# Reading a Mixed Surface: Antibody Substitutions Against a Phage Baseplate Protein

Here is the chemical problem. The site is a sheet edge with a loop beside it, and it asks for several things at once: greasy patches want to be covered, acidic side chains want a partner, and exposed loop backbone offers hydrogen bonds to whatever can reach it. A binder has to satisfy all of these without letting one contact push another out of place.

The target is the baseplate upper protein of a phage, from a Pseudomonadota bacterium. The binder is an antibody Fv, with a heavy chain (HC) and a light chain (LC). Everything I say about structure or binding comes from computed models, and none of it has been tested at the bench.

Target sequence: MAMRKDNTIEYVEGDIPDPLRGEYRDKDGKVIDITGFTITLHIGYEGIPLVKTATITDGVNGIFEFAWEPGDIMAGDYEAEVQIMNASGRPLTYPASAGEFYFKIREAIA

Starting binder: VH: EVQLQQSGTVLARPGASVKMSCEASGYISTKYYIHWVKQRPGQGLEWIGAIQFKNGKTSYIQKFKGKAKLTAVTSTTSVYMELSSLTNEDSAVYYCTLQKWTPDRNYWGQGTLVTVSA VL: EIVLTQSPVTLSVTPGDSVSLSCRASRDIEILLHWFQQTSHESPRLLIKYAVSLESGIPSRFSGSGSGTDFTLSINSVETEDFGMYFCQQIQSKLRTFGGGTKLEIK

Predicted structure:
């Protein structure tokens, strides 16, 4: 699964960006029905990770998103990982090349 | 398979400091975090704080800021917790725990008993 | 800080009974709640992740439900090895606080 083309997401600290959209596809590029799945995003912030839950926006077509709250976006370079649990609660965490990505967050200039 | 091995029982006097260890063995990425949890006899679990292996950065609950200090040896997967200015309220078992994401597994150390008595 | 209130404090049952344990959060934590078991002088172990997801190796008689502020751990047909302490933990905030616990004891 890939959330973005280059697996790197760039934000500015203090922003509340648009929701981060993801798609869950198999190795052949076919969508996977994620209705009832639990999907979490783990951003490797210093000291303790930020954990976000996904909203399943189109389960049949494998589409989900993470909404941001004030304070979620902190300056620095961080690894992140998406964990996917199916409707029965079994985890489906993908390998680094498929489900791991990076946040590059700059300090605000103003 | 990951195992968390904690250092042995500590008997200390009020006002002293103690330092205990938690060593993660097995194949583990330094991106993970060690969390520390306090449990007084017959009491519940209190989350103290956490430290990331790779950079030694920490988070603490307010109650334990200044009481607990977490450190890590970044070339290994060993972490330490130092408790300072000990009082009877610090007598407890202290656990380290780790949540691994790939594969998704939760690990706990065996606990370190700290007894503070005059 | 997010406060988790567990009830009852103590629950006395006979093996074979089915029980439910409650955890209430002081604010909406979505599904970001875990349940732990601690039996007799051992380290806690994770039972349920994200309110509903059973940890690998945990018997299916355990289940979780709830979201937002009200969460339930259910044990269908309690077995003798189930007696001990049960704790909820929230991971919505950086400060990963625990509830006060429920003691499950033999009647």
């Amino acid at each position: 699964m890939a959330m973005r083309k280059d697996n790197t997401i760039e934000y500015v600290e203090g922003d509340i960006p648009d929701p981060l959209r993801g798609e869950y596809r198999d190795k052949d590029g076919k969508v996977i029905d994620i209705t009832g799945f639990t999907i979490t995003l783990h951003i490797g912030y210093e000291g303790i990770p930020l954990v976000k839950t996904a909203t399943i926006t189109d389960g049949v077509n494998g589409i989900f998103e993470f909404a941001w709250e004030p304070g979620d976006i902190m300056a620095g370079d961080y690894e992140a990982e998406v964990q996917i649990m199916n409707a029965s609660g079994r985890p489906l965490t993908y390998p680094a090349s498929a489900g791991e990505f990076y946040f590059k967050i700059r300090e605000a200039i103003a | 398979e990951v195992q968390l091995q904690q250092s042995g029982t500590v008997l200390a006097r009020p006002g002293a400091s103690v330092k205990m260890s938690c060593e993660a063995s097995g194949y583990i990425s330094t991106k993970y975090y060690i969390h520390w949890v306090k449990q007084r006899p017959g009491q519940g679990l209190e989350w103290i704080g956490a430290i990331q292996f790779k950079n030694g950065k920490t988070s603490y609950i307010q109650k334990f800021k200044g009481k607990a200090k977490l450190t890590a040896v970044t070339s290994t997967t060993s972490v330490y917790m130092e408790l300072s200015s000990l009082t009877n309220e610090d007598s407890a078992v202290y656990y380290c725990t780790l949540q691994k994401w790939t594969p998704d597994r939760n690990y706990w150390g065996q606990g370190t008993l700290v007894t503070v008595s005059a | 800080e997010i406060v988790l209130t567990q009830s009852p404090v103590t629950l006395s049952v006979t093996p074979g009974d089915s029980v439910s344990l409650s955890c209430r959060a002081s604010r909406d934590i979505e599904i970001l709640l875990h349940w732990f078991q601690q039996t007799s002088h051992e380290s806690p172990r994770l039972l349920i992740k994200y309110a509903v997801s059973l940890e690998s190796g945990i018997p299916s008689r355990f289940s979780g439900s709830g979201s937002g502020t009200d969460f339930t751990l259910s044990i269908n047909s309690v077995e003798t090895e189930d007696f001990g302490m049960y704790f909820c933990q929230q991971i919505q905030s950086k400060l990963r606080t625990f509830g006060g616990g429920t003691k499950l004891e033999i009647k």

Residues are numbered sequentially along each chain, not by an antibody scheme. On the target, I48 is the greasy tip of the loop running from G44 to P49. E46 sits in that loop, E79 and E81 lie on the strands, and M85 lies further across the sheet. In the starting model, HC K31 forms a salt bridge with target E81, HC Y33 covers the loop, and the light chain reaches both loop and strands.

Each candidate is built on the best design so far, and its substitutions are kept only if it becomes the new best.

## Candidate 1: LC L32→F and LC R96→H

LC L32, in CDR-L1, packs against target T53. LC R96, in CDR-L3, lies on I48, and its side chain hydrogen-bonds to the backbone of P49. One substitution enlarges a greasy residue; the other trades arginine for a smaller ring.

Relative to the best design so far, the pair is predicted to weaken the association with the target greatly. The model gives no reliable placement for either new side chain. Histidine is shorter than arginine and may lose the reach to P49, but the two changes cannot be separated. The starting design stands.

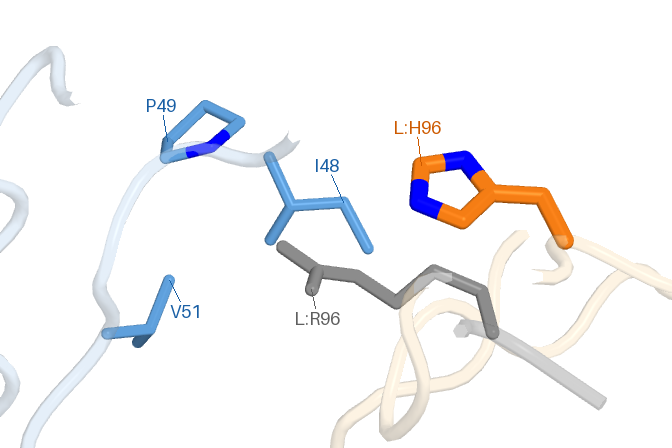
Close-up of LC R96→H, with the old side chain in gray, the new one in orange, and target residues I48, P49 and V51 in blue. Dashes in these pictures mark polar contacts in a single prediction; only those that persist from model to model count as bonds in the text.

## Candidate 2: HC W101→L

HC W101 sits in CDR-H3 and touches target H42, P49 and E81. Leucine keeps the greasy character but gives up the large aromatic ring.

Introducing L101 into the binder is predicted to raise its affinity for the target, by a plain margin. L101 packs only on H42, so the contact list does not explain the gain. Perhaps the smaller side chain is simply easier to accommodate. L101 is carried forward.

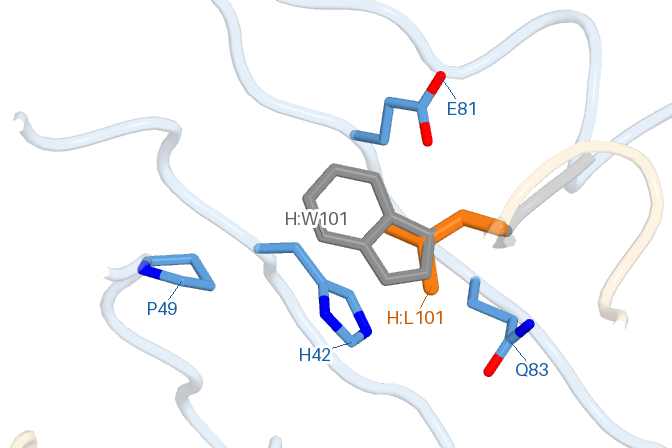
Close-up of HC W101→L with target residues H42, P49, E81 and Q83.

## Candidate 3: HC Y33→Q, HC K57→R and LC K94→R

HC Y33, in CDR-H1, packs on target G47, I48 and P49, and its side chain hydrogen-bonds to the backbone of Y45. HC K57, in CDR-H2, lies against E46. LC K94, in CDR-L3, touches I48. Glutamine removes an aromatic ring, while the two arginines keep the positive charge.

The triple variant shows much reduced binding in the prediction. None of the three new side chains is placed with confidence. Losing the ring over the loop is a reasonable suspect, though the group does not prove it. The best design so far is unchanged.

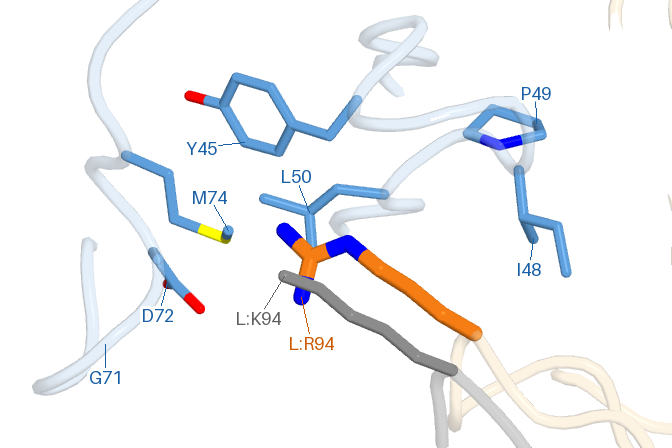
Close-up of LC K94→R with target residues Y45, I48, P49, L50, G71, D72 and M74.

## Candidate 4: HC L101→K

We return to CDR-H3, this time with a single substitution. L101 packs on target H42, and lysine puts a flexible positive charge there instead.

Relative to the best design so far, K101 is predicted to weaken the association with the target, and by a large margin. The model cannot settle on a position for the lysine. The likely reason is that a charged side chain is a poor replacement for a greasy one here. L101 stays.

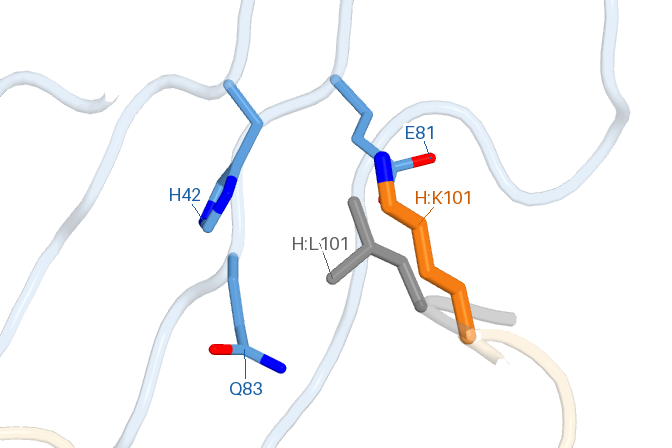
Close-up of HC L101→K with target residues H42, E81 and Q83.

## Candidate 5: LC I31→V and LC K94→R

LC I31, in CDR-L1, packs on target T53, and LC K94 again touches I48. Valine is slightly smaller than isoleucine; arginine keeps lysine's charge but can form more hydrogen bonds.

Introducing this pair into the binder is predicted to leave its affinity for the target about the same. V31 has only a marginal contact with T53. R94 packs on Y45, I48 and L50, and its side chain hydrogen-bonds to the backbone of E46 and I48. A loss at one position may offset a gain at the other, but the pair cannot tell us. Neither substitution is kept.

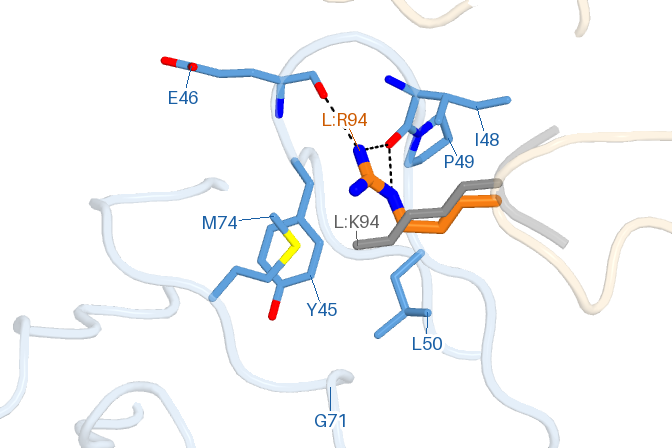
Close-up of LC K94→R with target residues Y45, E46, I48, P49, L50, G71 and M74.

## Candidate 6: HC S29→Y, HC L101→W and LC E30→G

HC S29, in CDR-H1, has no steady contact with the target. HC L101 packs on H42. LC E30, in CDR-L1, hydrogen-bonds to T53. So we have a new aromatic, the return of the original tryptophan, and a glycine with no side chain to offer.

The triple variant shows strongly reduced binding in the prediction, with no dependable placement for any of the new residues. Candidate 2 already ties tryptophan at position 101 to weaker predicted binding than leucine. Glycine also cannot replace glutamate's side-chain hydrogen bond, but how much each change costs stays open. The best design so far holds.

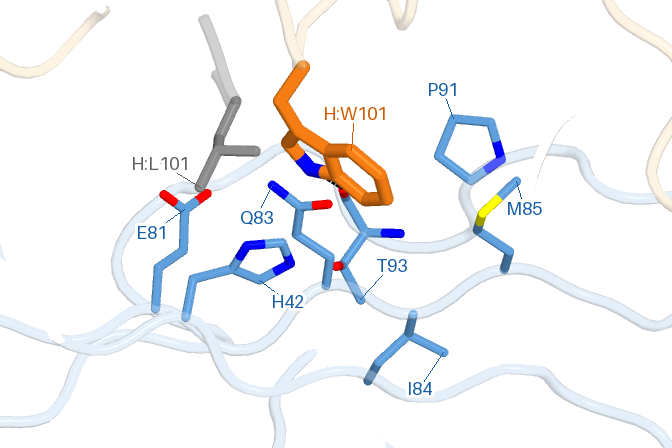
Close-up of HC L101→W with target residues H42, E81, Q83, I84, M85, P91 and T93.

## Candidate 7: LC S53→F and LC K94→R

LC S53, in CDR-L2, only grazes target M85 and G89, while LC K94 touches I48. Phenylalanine offers a large greasy face to the strands, and arginine is tried once more at the loop.

Relative to the best design so far, the pair is not predicted to alter the association with the target appreciably. Yet the contacts grow: F53 packs on T38, M85, S88 and G89, and R94 packs on Y45 and I48 and hydrogen-bonds to the backbone of E46 and I48. HC S59 gains G47, while LC L32 loses V51. The contacts do not explain why the result stays level. Neither substitution is kept.

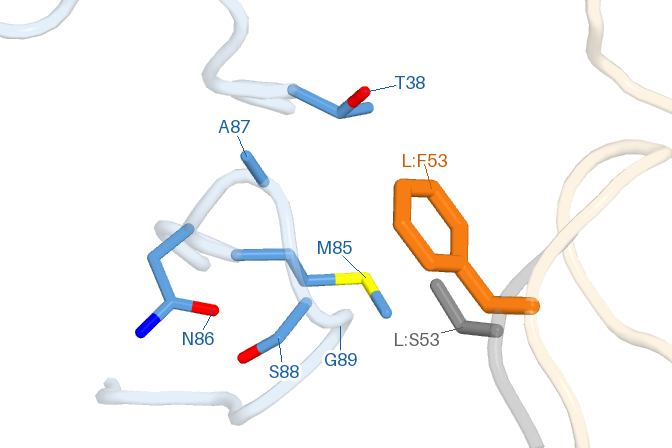
Close-up of LC S53→F with target residues T38, M85, N86, A87, S88 and G89.

## Candidate 8: HC N55→A, HC L101→N and HC D104→S

HC N55, in CDR-H2, barely reaches target E46. In CDR-H3, L101 packs on H42 and D104 hydrogen-bonds to Q83. The substitutions trim one side chain, make another polar, and remove a negative charge.

Introducing these three into the binder is predicted to lower its affinity for the target sharply. No new side chain has a trustworthy position. Polar asparagine may suit position 101 poorly, as lysine does, but D104 changes at the same time. The best design so far remains.

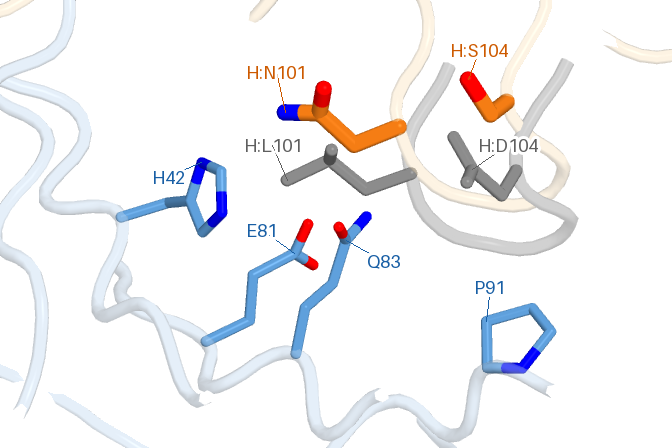
Close-up of HC L101→N and HC D104→S with target residues H42, E81, Q83 and P91.

## Candidate 9: HC K57→T, LC K94→N and LC R96→W

HC K57 packs on target E46; LC K94 and LC R96 both pack on I48. All three substitutions remove a positive charge, and the last brings in a bulky ring.

The triple variant shows far weaker binding in the prediction, again with no confident placement at any changed position. Losing so much positive charge near an acidic loop residue may hurt, but no single change can be blamed. Nothing is carried forward.

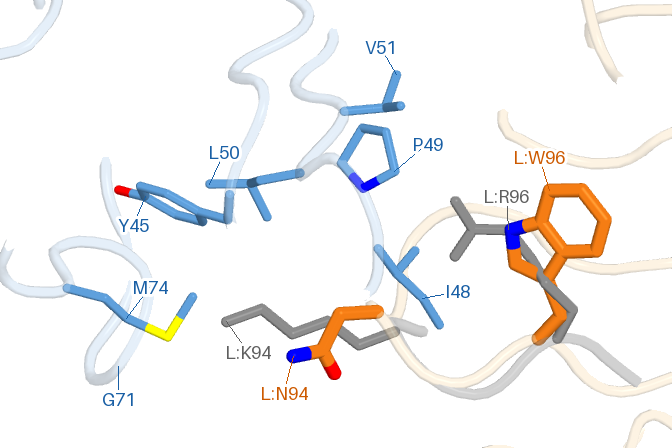
Close-up of LC K94→N and LC R96→W with target residues Y45, I48, P49, L50, V51, G71 and M74.

## Candidate 10: HC T30→S, HC Q99→T and LC K94→R

HC T30, in CDR-H1, and HC Q99, in CDR-H3, have no steady target contact. LC K94 still packs on I48. Two quiet changes therefore accompany another test of arginine.

Relative to the best design so far, the trio is predicted to strengthen the association with the target, by a plain margin. S30 and T99 still touch nothing steadily. R94 packs on Y45, I48 and L50, with side-chain hydrogen bonds to the backbone of E46 and I48. HC S59 gains G47, and HC L101 gains P49 and a hydrogen bond from its own backbone to H42. R94 has the visible new contacts, but the same swap was level in two earlier pairs, so the credit stays shared. All three are carried forward.

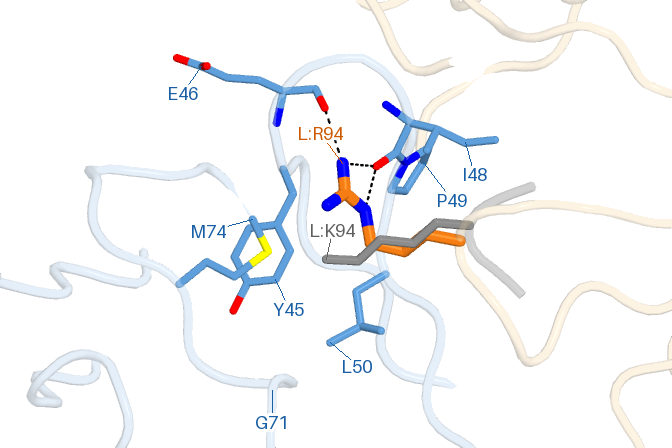
Close-up of LC K94→R with target residues Y45, E46, I48, P49, L50, G71 and M74.

## Candidate 11: HC Y33→W

HC Y33 packs on target G47, I48 and P49. Tryptophan is also aromatic, but larger.

Introducing W33 into the binder is predicted to lower its affinity for the target by a large margin. W33 packs on E46, G47 and I48, but contacts around it disappear: K57 with E46, S59 with G47, and the L101 backbone hydrogen bond to H42. The extra bulk probably disturbs its neighbours. Y33 stays.

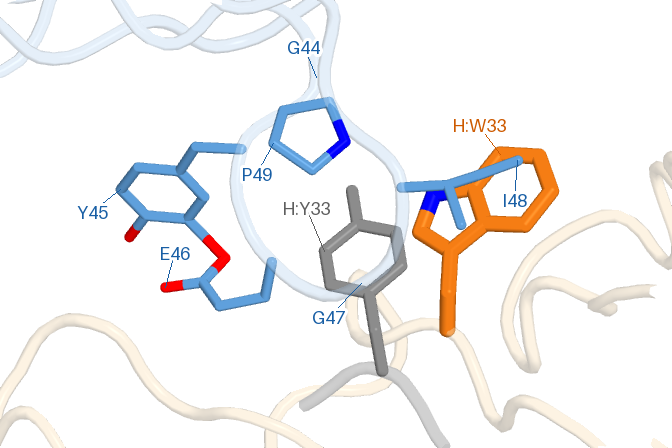
Close-up of HC Y33→W with target residues G44, Y45, E46, G47, I48 and P49.

## Candidate 12: HC N55→K and LC S53→F

HC N55 now has no steady target contact, and LC S53 only brushes M85 and G89. Lysine adds a positive charge in CDR-H2; phenylalanine adds a greasy ring in CDR-L2.

The double variant shows improved binding in the prediction, again by a plain margin. K55 makes only a faint contact with D77, while F53 packs on T38, M85 and G89. HC T102 gains T93, and LC I91 loses V51. The greasy contact with M85 is a plausible contributor, though the pair does not isolate it. Both are carried forward.

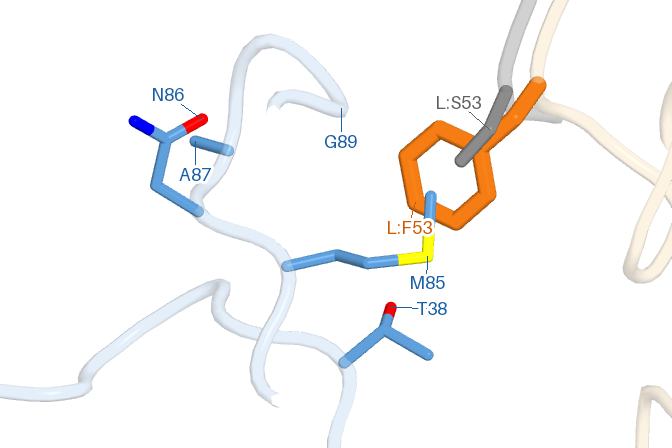
Close-up of LC S53→F with target residues T38, M85, N86, A87 and G89.

## Candidate 13: HC Y33→F and LC R94→E

HC Y33 packs on G47, I48 and P49. LC R94 packs on Y45, I48, L50 and M74, and its side chain hydrogen-bonds to the backbone of E46 and I48. Phenylalanine removes only a hydroxyl; glutamate reverses a charge.

Relative to the best design so far, the pair is predicted to weaken the association with the target severely. The whole pose shifts. F33 packs on Y45, E46 and I48, while E94 keeps I48, adds P49, and forms a backbone-to-backbone hydrogen bond there. HC K31 gains Y45, and LC E30 gains a salt bridge with target K52 and a hydrogen bond to the backbone of T53, but HC H35, W47 and A50 all lose I48. Placing a negative charge near E46 is a likely problem, though F33 may share the blame. The best design so far is unchanged.

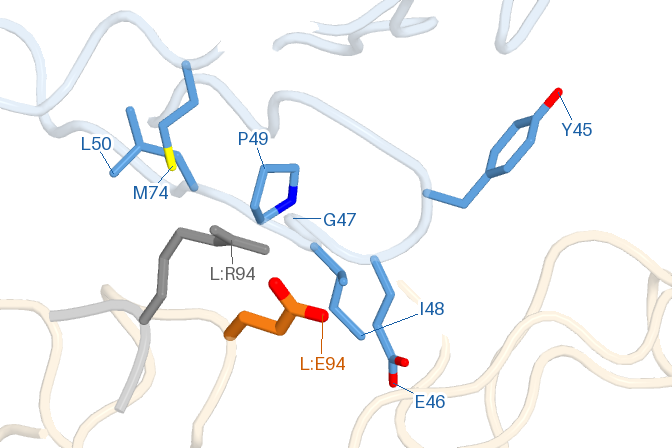
Close-up of LC R94→E with target residues Y45, E46, G47, I48, P49, L50 and M74.

## Candidate 14: LC R94→F

Now position 94 changes alone. R94 has the same packing and backbone hydrogen bonds as before, and phenylalanine offers a greasy ring without charge.

Introducing F94 into the binder is predicted to lower its affinity for the target, by a plain margin. F94 still packs on Y45, I48, L50 and M74, but the hydrogen bonds to E46 and I48 are gone. HC Y33 gains one to the backbone of G44, and L101 touches G44; H35 and A50 lose I48, and T102 loses T93. Packing alone seems not to replace arginine's polar contacts. R94 stays.

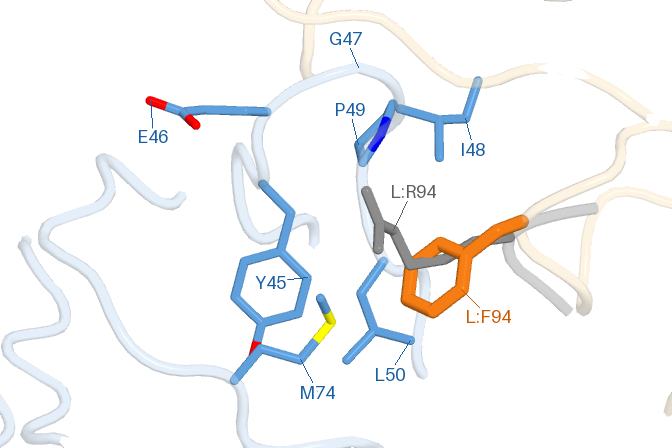
Close-up of LC R94→F with target residues Y45, E46, G47, I48, P49, L50 and M74.

## Candidate 15: HC K55→N, LC F53→S and LC R94→K

HC K55 faintly touches D77, LC F53 packs on T38, M85 and G89, and LC R94 holds the loop. Each substitution restores the starting residue.

The triple variant shows much reduced binding in the prediction. N55 barely meets E46, S53 keeps only M85, and K94 keeps only I48, without arginine's backbone hydrogen bonds. HC A50 also loses I48. Candidate 12 already links the first two reversals, as a pair, to weaker predicted binding; lysine at 94 may add to the loss. None is kept.

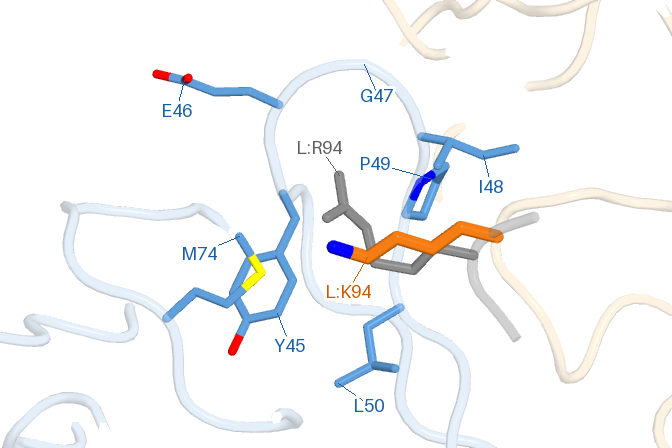
Close-up of LC R94→K with target residues Y45, E46, G47, I48, P49, L50 and M74.

## Candidate 16: HC K57→H

HC K57 packs on target E46. Histidine is a shorter side chain with a ring, and usually carries less positive charge.

Relative to the best design so far, H57 is not predicted to alter the association with the target noticeably. It still packs on E46, although A50 loses I48. Keeping the E46 contact may be enough here. K57 remains in the design.

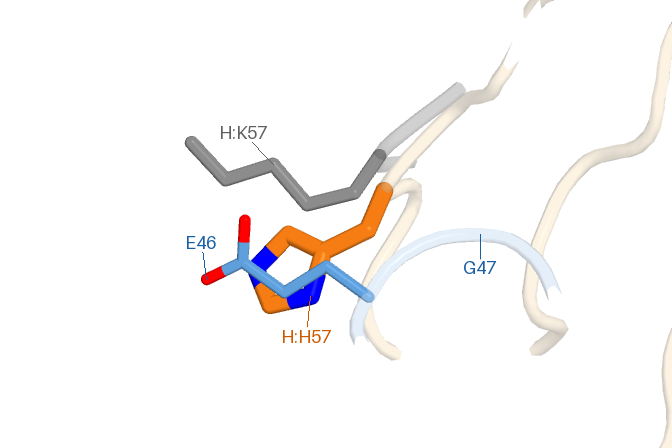
Close-up of HC K57→H with target residues E46 and G47.

## The design that stands

The overall best is the design from candidate 12. It differs from the start by HC T30→S, N55→K, Q99→T and W101→L, and by LC S53→F and K94→R. Its predicted binding is far better than the starting design's, and confidence in the modelled interface is moderate.

Final binder: VH: EVQLQQSGTVLARPGASVKMSCEASGYISSKYYIHWVKQRPGQGLEWIGAIQFKKGKTSYIQKFKGKAKLTAVTSTTSVYMELSSLTNEDSAVYYCTLTKLTPDRNYWGQGTLVTVSA VL: EIVLTQSPVTLSVTPGDSVSLSCRASRDIEILLHWFQQTSHESPRLLIKYAVFLESGIPSRFSGSGSGTDFTLSINSVETEDFGMYFCQQIQSRLRTFGGGTKLEIK

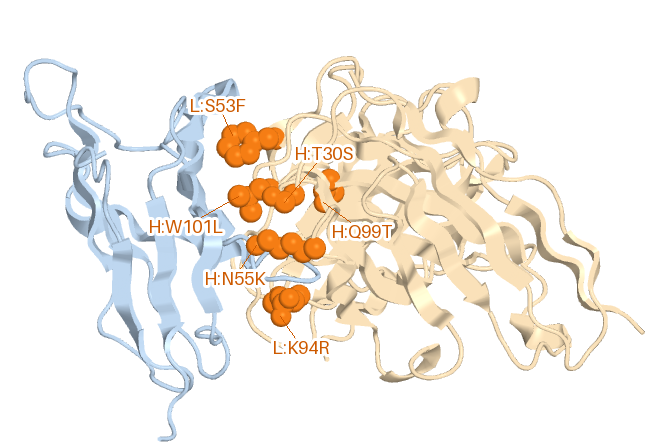
The whole final complex, with the target in pale blue, the binder in pale orange, and side chains that differ from the start as orange spheres.

## What this target wants from a binder

The loop around I48 is the centre of the interface. At HC 33, the predictions favor tyrosine: tryptophan alone costs a great deal, and glutamine and phenylalanine appear only in groups that lose. At LC 94, they favor arginine, which combines packing with hydrogen bonds to the loop backbone. Phenylalanine alone is worse there, and glutamate, asparagine and lysine fall within losing groups. Arginine's own gain is never isolated, however. LC R96 also deserves caution, since both groups that replace it lose heavily.

At HC 101, beside H42, the predictions favor a modest greasy side chain. Leucine beats tryptophan directly, and lysine alone is strongly unfavorable. Across the sheet, a greasy ring at LC 53 looks promising against M85, but it improves the prediction only alongside HC N55→K, and an earlier pairing is level.

Near the acidic residues, positive charge makes sense: HC K31 forms modelled salt bridges with E79 and E81, although it is never varied. At HC 57, by E46, histidine serves about as well as lysine. What the predictions advise against is extra bulk at HC 33, charge at HC 101, and giving up the arginine at LC 94.